Engineer: A methionine at the very tip of the chain marks this site on a bacterial thiamine biosynthesis protein. The binder is an antibody Fv.

Target: MRAIVVNGRAMPIPGGGCVADLVEALGHTGKRIAVELNGDIVPRGRYRDVALNAGDHIEIVIAVGGG

Starting binder: VH: QVQLPESGPRLVKPSETLSLTCSVSGESISNYLKLWTWIRQHPGKGLEWIGNIHVVSVTEYSPSLKTRLTISIDTSKNQFYLRLNSATAADTAVYYCARIDLLDGEEELIHYGMSVWGQGTTVTVSS VL: DIVMTQSPLSLPVTPGEPASISCRSSQSLLNSNGNNLLDWYLQKPGQSPQLLIYLASNRASGVPDRFSGSGSGTYFTLKISRVEAEDVGVYYCMQSHQSPYTFGQGTKVEIK

Backbone model:
Amino acid sequence: MRAIVVNGRAMPIPGGGCVADLVEALGHTGKRIAVELNGDIVPRGRYRDVALNAGDHIEIVIAVGGG
Amino acid sequence: QVQLPESGPRLVKPSETLSLTCSVSGESISNYLKLWTWIRQHPGKGLEWIGNIHVVSVTEYSPSLKTRLTISIDTSKNQFYLRLNSATAADTAVYYCARIDLLDGEEELIHYGMSVWGQGTTVTVSS
Amino acid sequence: DIVMTQSPLSLPVTPGEPASISCRSSQSLLNSNGNNLLDWYLQKPGQSPQLLIYLASNRASGVPDRFSGSGSGTYFTLKISRVEAEDVGVYYCMQSHQSPYTFGQGTKVEIK
């Protein structure tokens, strides 16, 4: 299985294969979050357009709920 | 210790849906480093892989069954399910659920074998 | 689909003697990390299958050291250095290199 690293934890690439699918799989849809892919900010409007690749490092920071 | 009991009807009429439950006890089904698997064994025959489900990744199906097959997961009940529509006598088998362990290997998760198996449940498709 | 072919299909054994089972795959099972995605399972009479060997050569937890796996690419071997009565059953190889996962036909090991 192709793998990514999200907030320091290994996981497989979610079904659908884009940043939007990752956000949905982790239950963050609709929350105020910031997403970095390999050090670069992914704007919310681009989540569906940005593909995930094996070895990608994603950092997700939740602004609401103290996360 | 981890256990994977299978449950569901033992007798299914032709054209009806074969539905099975695998109940996971002793650990959480919600684990990124595990795959949950269905395997079957026809009378007097070898083992046949049916499909895998992961808590967040793509579900995989055997191509020979794909058009009739749904595998699903319910993390709140710690269970995963097999649904095979339009059953025929050819679907008579012992059905096993199993757990595949995954190891973090750089850019991929590596299969570490089906380390835990259910006891198996016999399903007969007959009028 | 990757076809897995086992030999022999029937293996009568005498306790205390060695046994060997081979498995051939129609395609290489070697992944990009150098791992061979090949497992060995034993199904004892009346029981569920149990994992013996993963990644071609690693013994699963609790498996005696008389079992060993070897091979790479398309040809693999399971060896039992000294067969015991409890080792009877059907042995399967399985590949997880690509979907669909496929098993060999099985090798029935029984006491002579």

Analyst: All structures and outcomes here are computed, not measured. Numbering is sequential along each chain; H: and L: mark the antibody's heavy and light chains, and unprefixed residues are the target's.

Engineer: In CDR-H3, H:Leu102 rests on Met1, while H:Glu107 lies against Ala54 and Gly55 and hydrogen-bonds to Ala3, backbone to backbone. With H:leucine 102 to valine and H:glutamate 107 to arginine, is binding tighter?

Analyst: No, it is predicted to be less tight. No reliable pose emerges, so the shorter side chain and the reversed charge are both suspects.

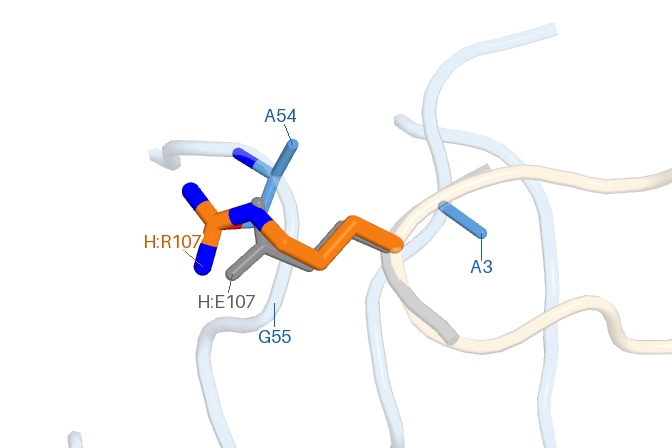
H:Glu107 to arginine beside Ala3, Ala54 and Gly55, with the old side chain gray, the new orange and the target blue. The close-ups each come from a single predicted structure, whose polar contacts are dashed; the text goes by what most predictions agree on, which may be fewer bonds.

Engineer: H:Val56 in CDR-H2 touches Met11, Pro12 and Ala25. Does H:valine 56 to lysine, with H:glutamate 107 to asparagine, make a better binder?

Analyst: A far worse one, by prediction. Its placement is uncertain. Lysine's charge may suit that nonpolar patch poorly, though either mutation could be responsible.

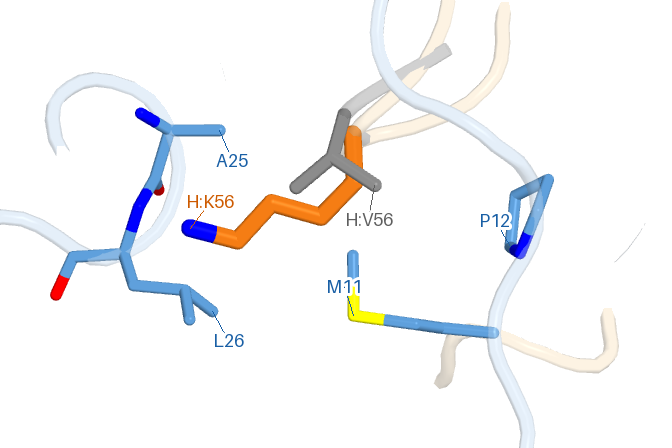
H:Val56 to lysine, overlaid on the parent's pose, near Met11, Pro12, Ala25 and Leu26.

Engineer: H:Tyr112 in CDR-H3 has no lasting target contact. What is your estimate for H:tyrosine 112 to glutamine?

Analyst: It likely improves binding, and this mutant becomes the parent sequence. Glutamine also stays off the target, but H:Val56 gains Leu26 and H:Asp104 loses Ala10. The effect may be indirect, through loop shape.

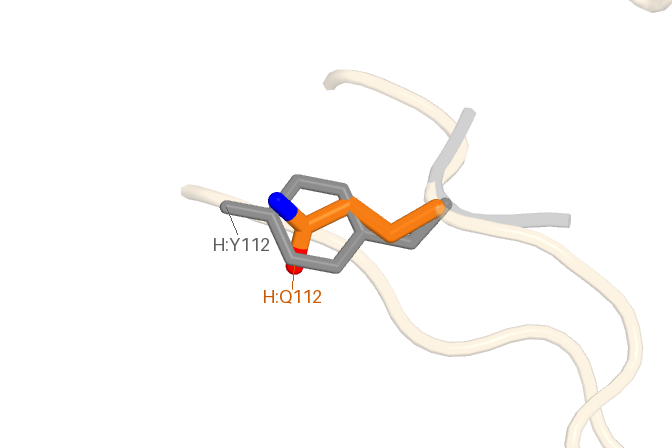
H:Tyr112 to glutamine, with no target residue near enough to draw.

Engineer: H:Val58 in CDR-H2 sits against Pro12 and Pro14. Does H:valine 58 to leucine weaken or strengthen binding?

Analyst: The model says it weakens it. Leucine leaves the prolines and only grazes Gly15, and H:Val56 loses Leu26. The longer side chain probably fits there poorly.

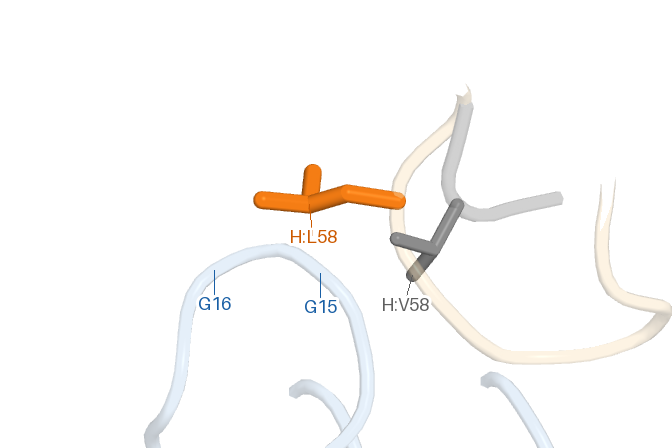
H:Val58 to leucine near Gly15 and Gly16, with the parent overlaid on the new pose.

Engineer: H:Tyr32 in CDR-H1 contacts Arg9 and Met11. What comes of H:tyrosine 32 to glycine together with H:valine 58 to threonine, beside the prolines?

Analyst: Decline, predicted to be large. Glycine has no side chain to cover Arg9 and Met11. Threonine keeps Pro12 and hydrogen-bonds to the Ile13 backbone, but loses Pro14. Either loss could matter.

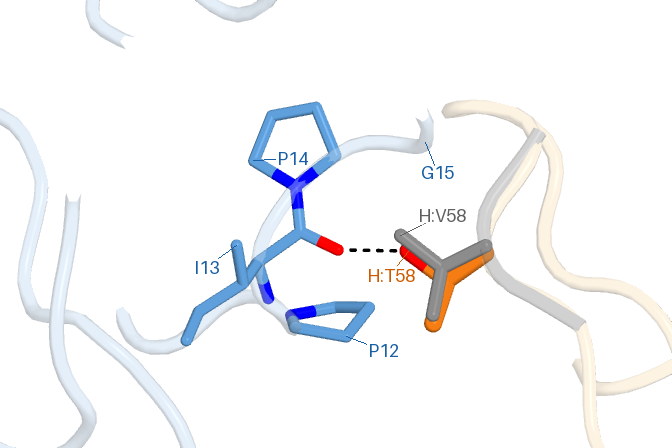
H:Val58 to threonine near Pro12, Ile13, Pro14 and Gly15, with the parent overlaid on the new pose.

Engineer: In CDR-H3, H:Glu106 brushes Ala3 and Gly55, and H:Glu108 brushes Met1, Arg2 and Ala3. Do H:glutamate 106 to glycine and H:glutamate 108 to tyrosine tighten binding?

Analyst: No, it is modelled as about equally tight, so the parent stays. Tyrosine settles against Met1 and Arg2, and glycine skims Ala3. Neither glutamate seems essential.

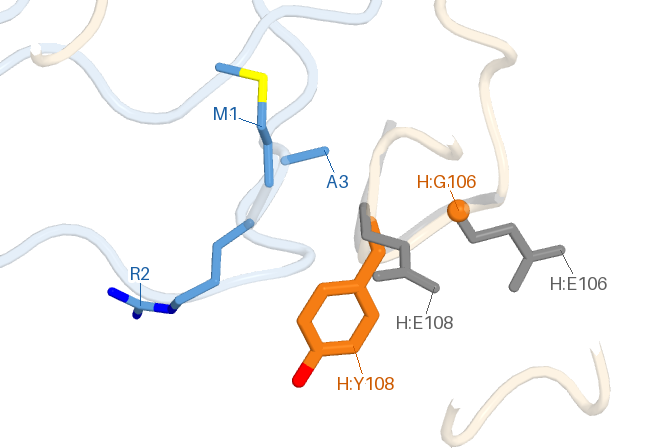
H:Glu108 to tyrosine and H:Glu106 to glycine, near Met1, Arg2 and Ala3.

Engineer: H:His54 in CDR-H2 leans on Pro12, while H:Ile100 has no regular target contact. Is the binder better with H:histidine 54 to tyrosine and H:isoleucine 100 to valine?

Analyst: It is expected to be much worse. Without a dependable pose, the contacts cannot say why.

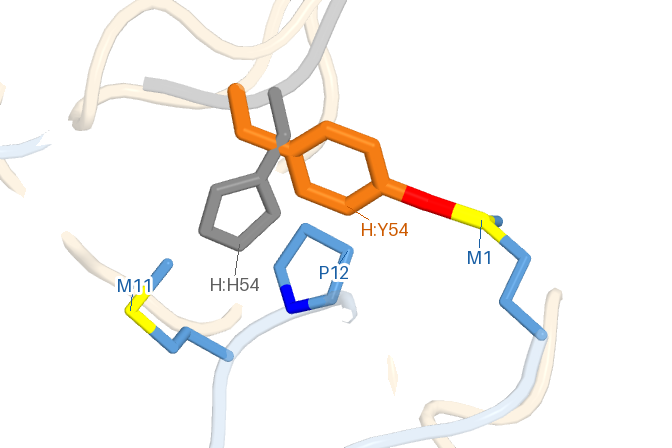
H:His54 to tyrosine near Met1, Met11 and Pro12.

Engineer: And your estimate for H:histidine 54 to tyrosine alone, at that Pro12 contact?

Analyst: It likely impairs binding. Tyrosine touches Met11 and Pro12 and hydrogen-bonds to the Ala10 backbone, but H:Tyr32 loses Met11. The larger ring may displace a useful neighbor. The drop is milder than before, suggesting that H:Val100 adds harm.

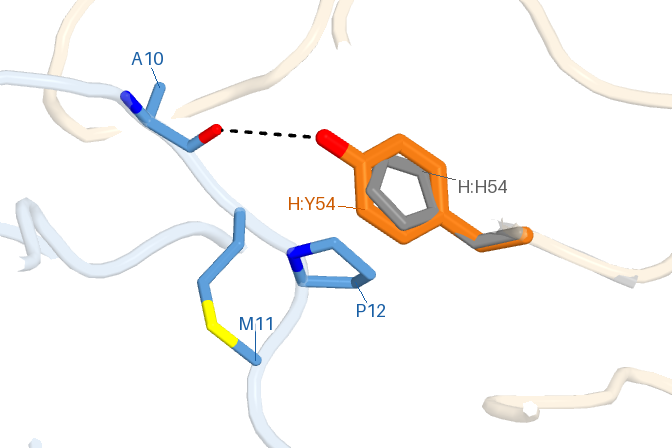
H:His54 to tyrosine beside Ala10, Met11 and Pro12.

Engineer: Take H:histidine 54 to phenylalanine and H:valine 58 to leucine at the prolines, plus H:glutamate 107 to tryptophan by Ala3, Ala54 and Gly55. Weaker or stronger?

Analyst: Far weaker, as computed. The model cannot place this mutant with confidence. Every mutation adds bulk, so crowding is plausible.

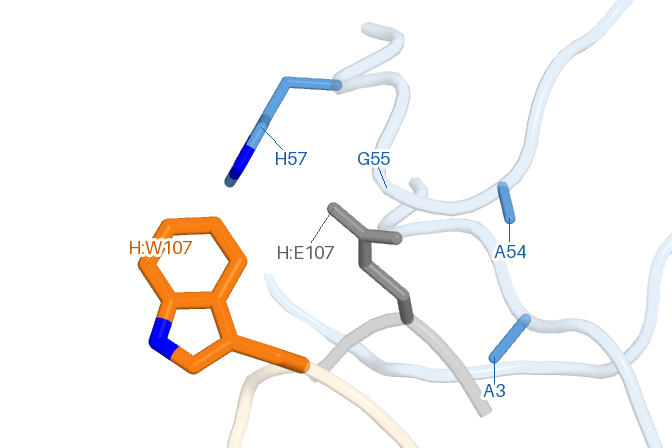
H:Glu107 to tryptophan, overlaid on the parent's pose, near Ala3, Ala54, Gly55 and His57.

Engineer: H:Val56 currently touches Met11 and Leu26, and H:Ser57 holds no steady contact. A verdict on H:valine 56 to histidine with H:serine 57 to asparagine?

Analyst: Improvement, the model predicts, and both carry forward. Histidine keeps Met11 and Leu26, while asparagine hydrogen-bonds to the backbone of Ala25, in a helix. Its longer amide may supply the reach serine lacks, though the mutations' effects are not separated.

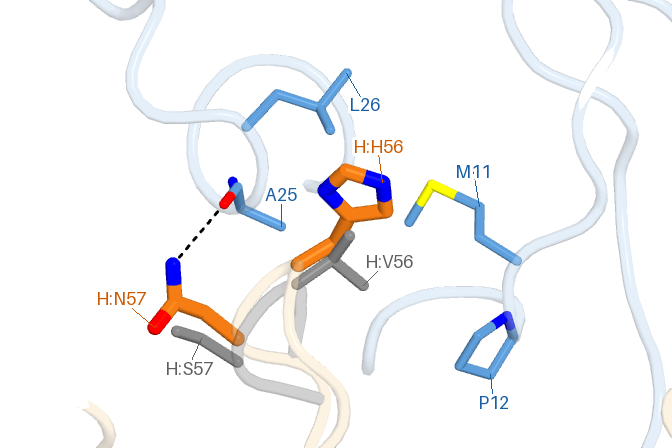
H:Val56 to histidine and H:Ser57 to asparagine, near Met11, Pro12, Ala25 and Leu26.

Engineer: H:Leu109 in CDR-H3 makes a backbone hydrogen bond with Met1 and nestles among Met1, Ala3, Ala10, Met11 and Pro12. H:Glu106 skims Ala3, Ile4, Val5 and Gly55. Does the mutant with H:glutamate 106 to isoleucine and H:leucine 109 to tryptophan bind more tightly?

Analyst: No, far less tightly in the prediction. No trustworthy pose remains. Tryptophan may overfill leucine's niche, although isoleucine could contribute.

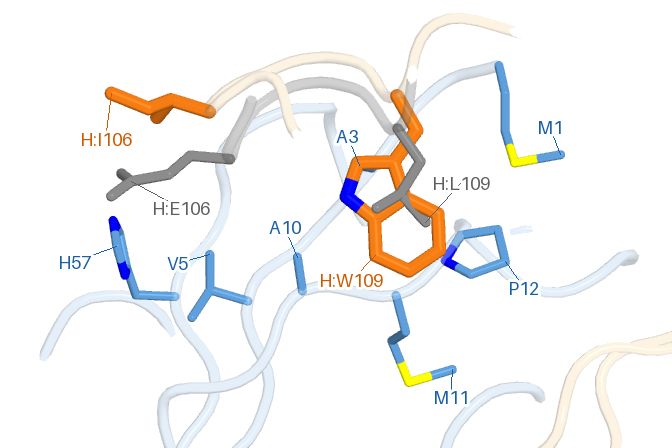
H:Leu109 to tryptophan and H:Glu106 to isoleucine, with Met1, Ala3, Val5, Ala10, Met11, Pro12 and His57.

Engineer: H:Val58 still lies on Pro12 and Pro14. Does H:valine 58 to threonine alone make a better binder?

Analyst: No, a much worse one is predicted. Threonine keeps Pro12, loses Pro14 and forms no hydrogen bond to the target. In this parent, its hydroxyl may replace nonpolar contact without compensation.

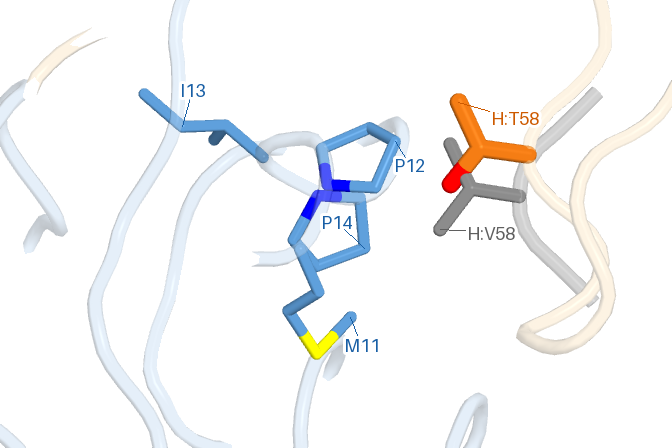
H:Val58 to threonine beside Met11, Pro12, Ile13 and Pro14.

Engineer: In CDR-H3, H:Asp104 grazes Ala10 and H:His111 has no consistent contact. How do you rate H:aspartate 104 to isoleucine with H:histidine 111 to proline?

Analyst: They likely improve binding, giving a new parent sequence. Isoleucine only grazes Ala10, proline stays clear, and some contacts with Met1 and Ala10 disappear elsewhere, so contacts do not explain it. Removing a charge or stiffening the loop might help.

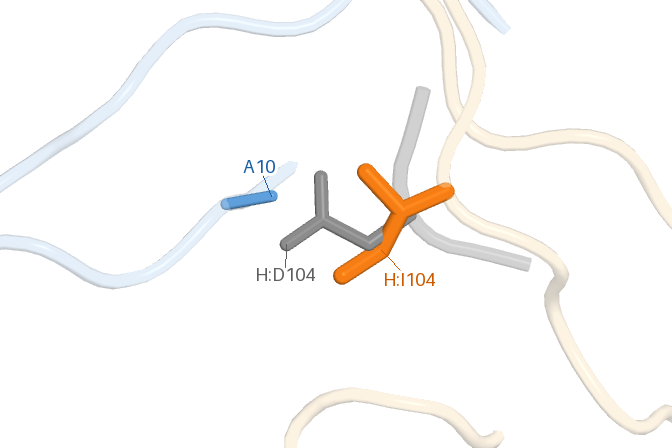
H:Asp104 to isoleucine near Ala10.

Engineer: In CDR-H2, H:Val55 has no stable contact, H:His56 touches Met11 and Leu26, and H:Val58 touches the prolines. Do H:valine 55 to phenylalanine, H:histidine 56 to valine and H:valine 58 to threonine weaken or strengthen binding?

Analyst: They are predicted to strengthen it, and all are kept. H:Val56 meets Met11, Pro12, Pro14 and Ala25, and its backbone hydrogen-bonds to that of Gly15. H:Thr58 touches Met1 and Pro12 and bonds to the Ile13 backbone. H:Tyr32 gains Met11 and Leu26, although H:Asn57 loses its Ala25 bond and H:Phe55 stays off the target.

The loop seems to reseat. Unlike in the earlier threonine mutants, the Ile13 bond now comes with valine covering Pro14 and tyrosine on Met11, but no mutation earns individual credit.

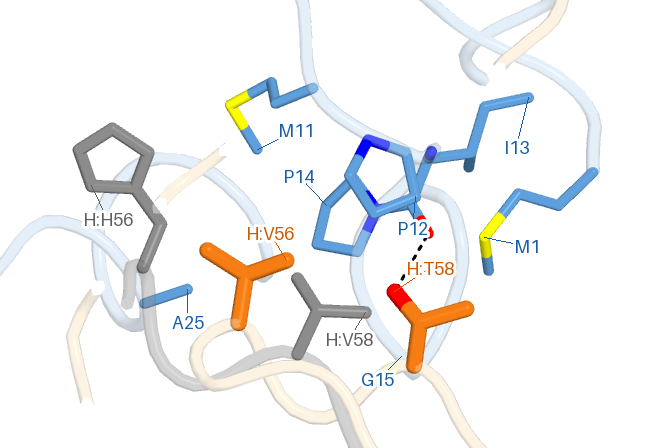
H:His56 to valine and H:Val58 to threonine, with Met1, Met11, Pro12, Ile13, Pro14, Gly15 and Ala25.

Engineer: H:Leu33 in CDR-H1 just brushes Ala10. The effect of H:leucine 33 to isoleucine?

Analyst: None to speak of in the prediction, so the parent stays. The faint contact disappears, suggesting it contributes little.

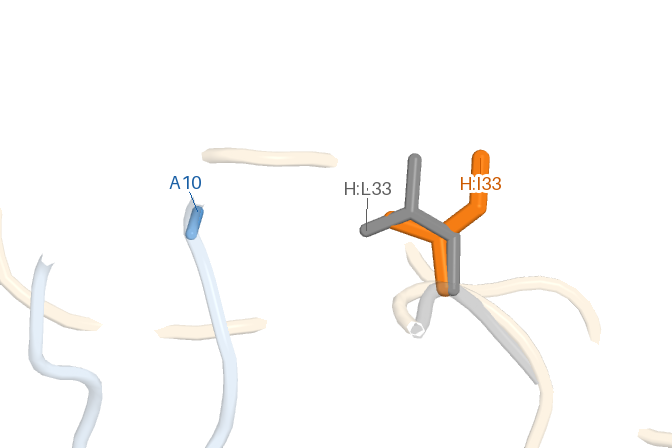
H:Leu33 to isoleucine near Ala10.

Engineer: Which design is best overall?

Analyst: The one carrying H:Phe55, H:Asn57, H:Thr58, H:Ile104, H:Pro111 and H:Gln112, with H:Val56 restored. It is predicted to bind far better than the start, with a confidently modelled interface.

Final binder: VH: QVQLPESGPRLVKPSETLSLTCSVSGESISNYLKLWTWIRQHPGKGLEWIGNIHFVNTTEYSPSLKTRLTISIDTSKNQFYLRLNSATAADTAVYYCARIDLLIGEEELIPQGMSVWGQGTTVTVSS VL: DIVMTQSPLSLPVTPGEPASISCRSSQSLLNSNGNNLLDWYLQKPGQSPQLLIYLASNRASGVPDRFSGSGSGTYFTLKISRVEAEDVGVYYCMQSHQSPYTFGQGTKVEIK

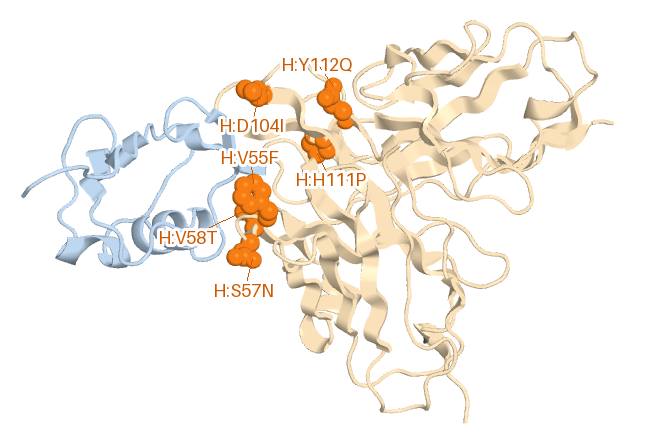
The final complex, with the target pale blue, the binder pale orange and side chains that differ from the start as orange spheres.

Engineer: What does this target want from a binder?

Analyst: The predictions favor nonpolar cover of Met1, Met11 and the prolines, plus hydrogen bonds to exposed backbone, all from the heavy chain. H:Leu35 and H:Leu102 cover Met1, while H:Glu107 and H:Leu109 pair with the backbone of Ala3 and Met1. Every mutant replacing either of that pair fares worse, though always alongside other mutations.

They also favor aromatic H:Tyr32 across Arg9, Met11 and Leu26, histidine at H:54 against Pro12, and compact valine at H:56. Threonine at H:58 is favored only with its accompanying loop mutations; otherwise valine is safer. Avoid extra bulk at H:54 and H:58, and be wary of lysine at H:56 or tryptophan at H:109. CDR-H3 positions off the target deserve attention too, as H:Gln112 suggests.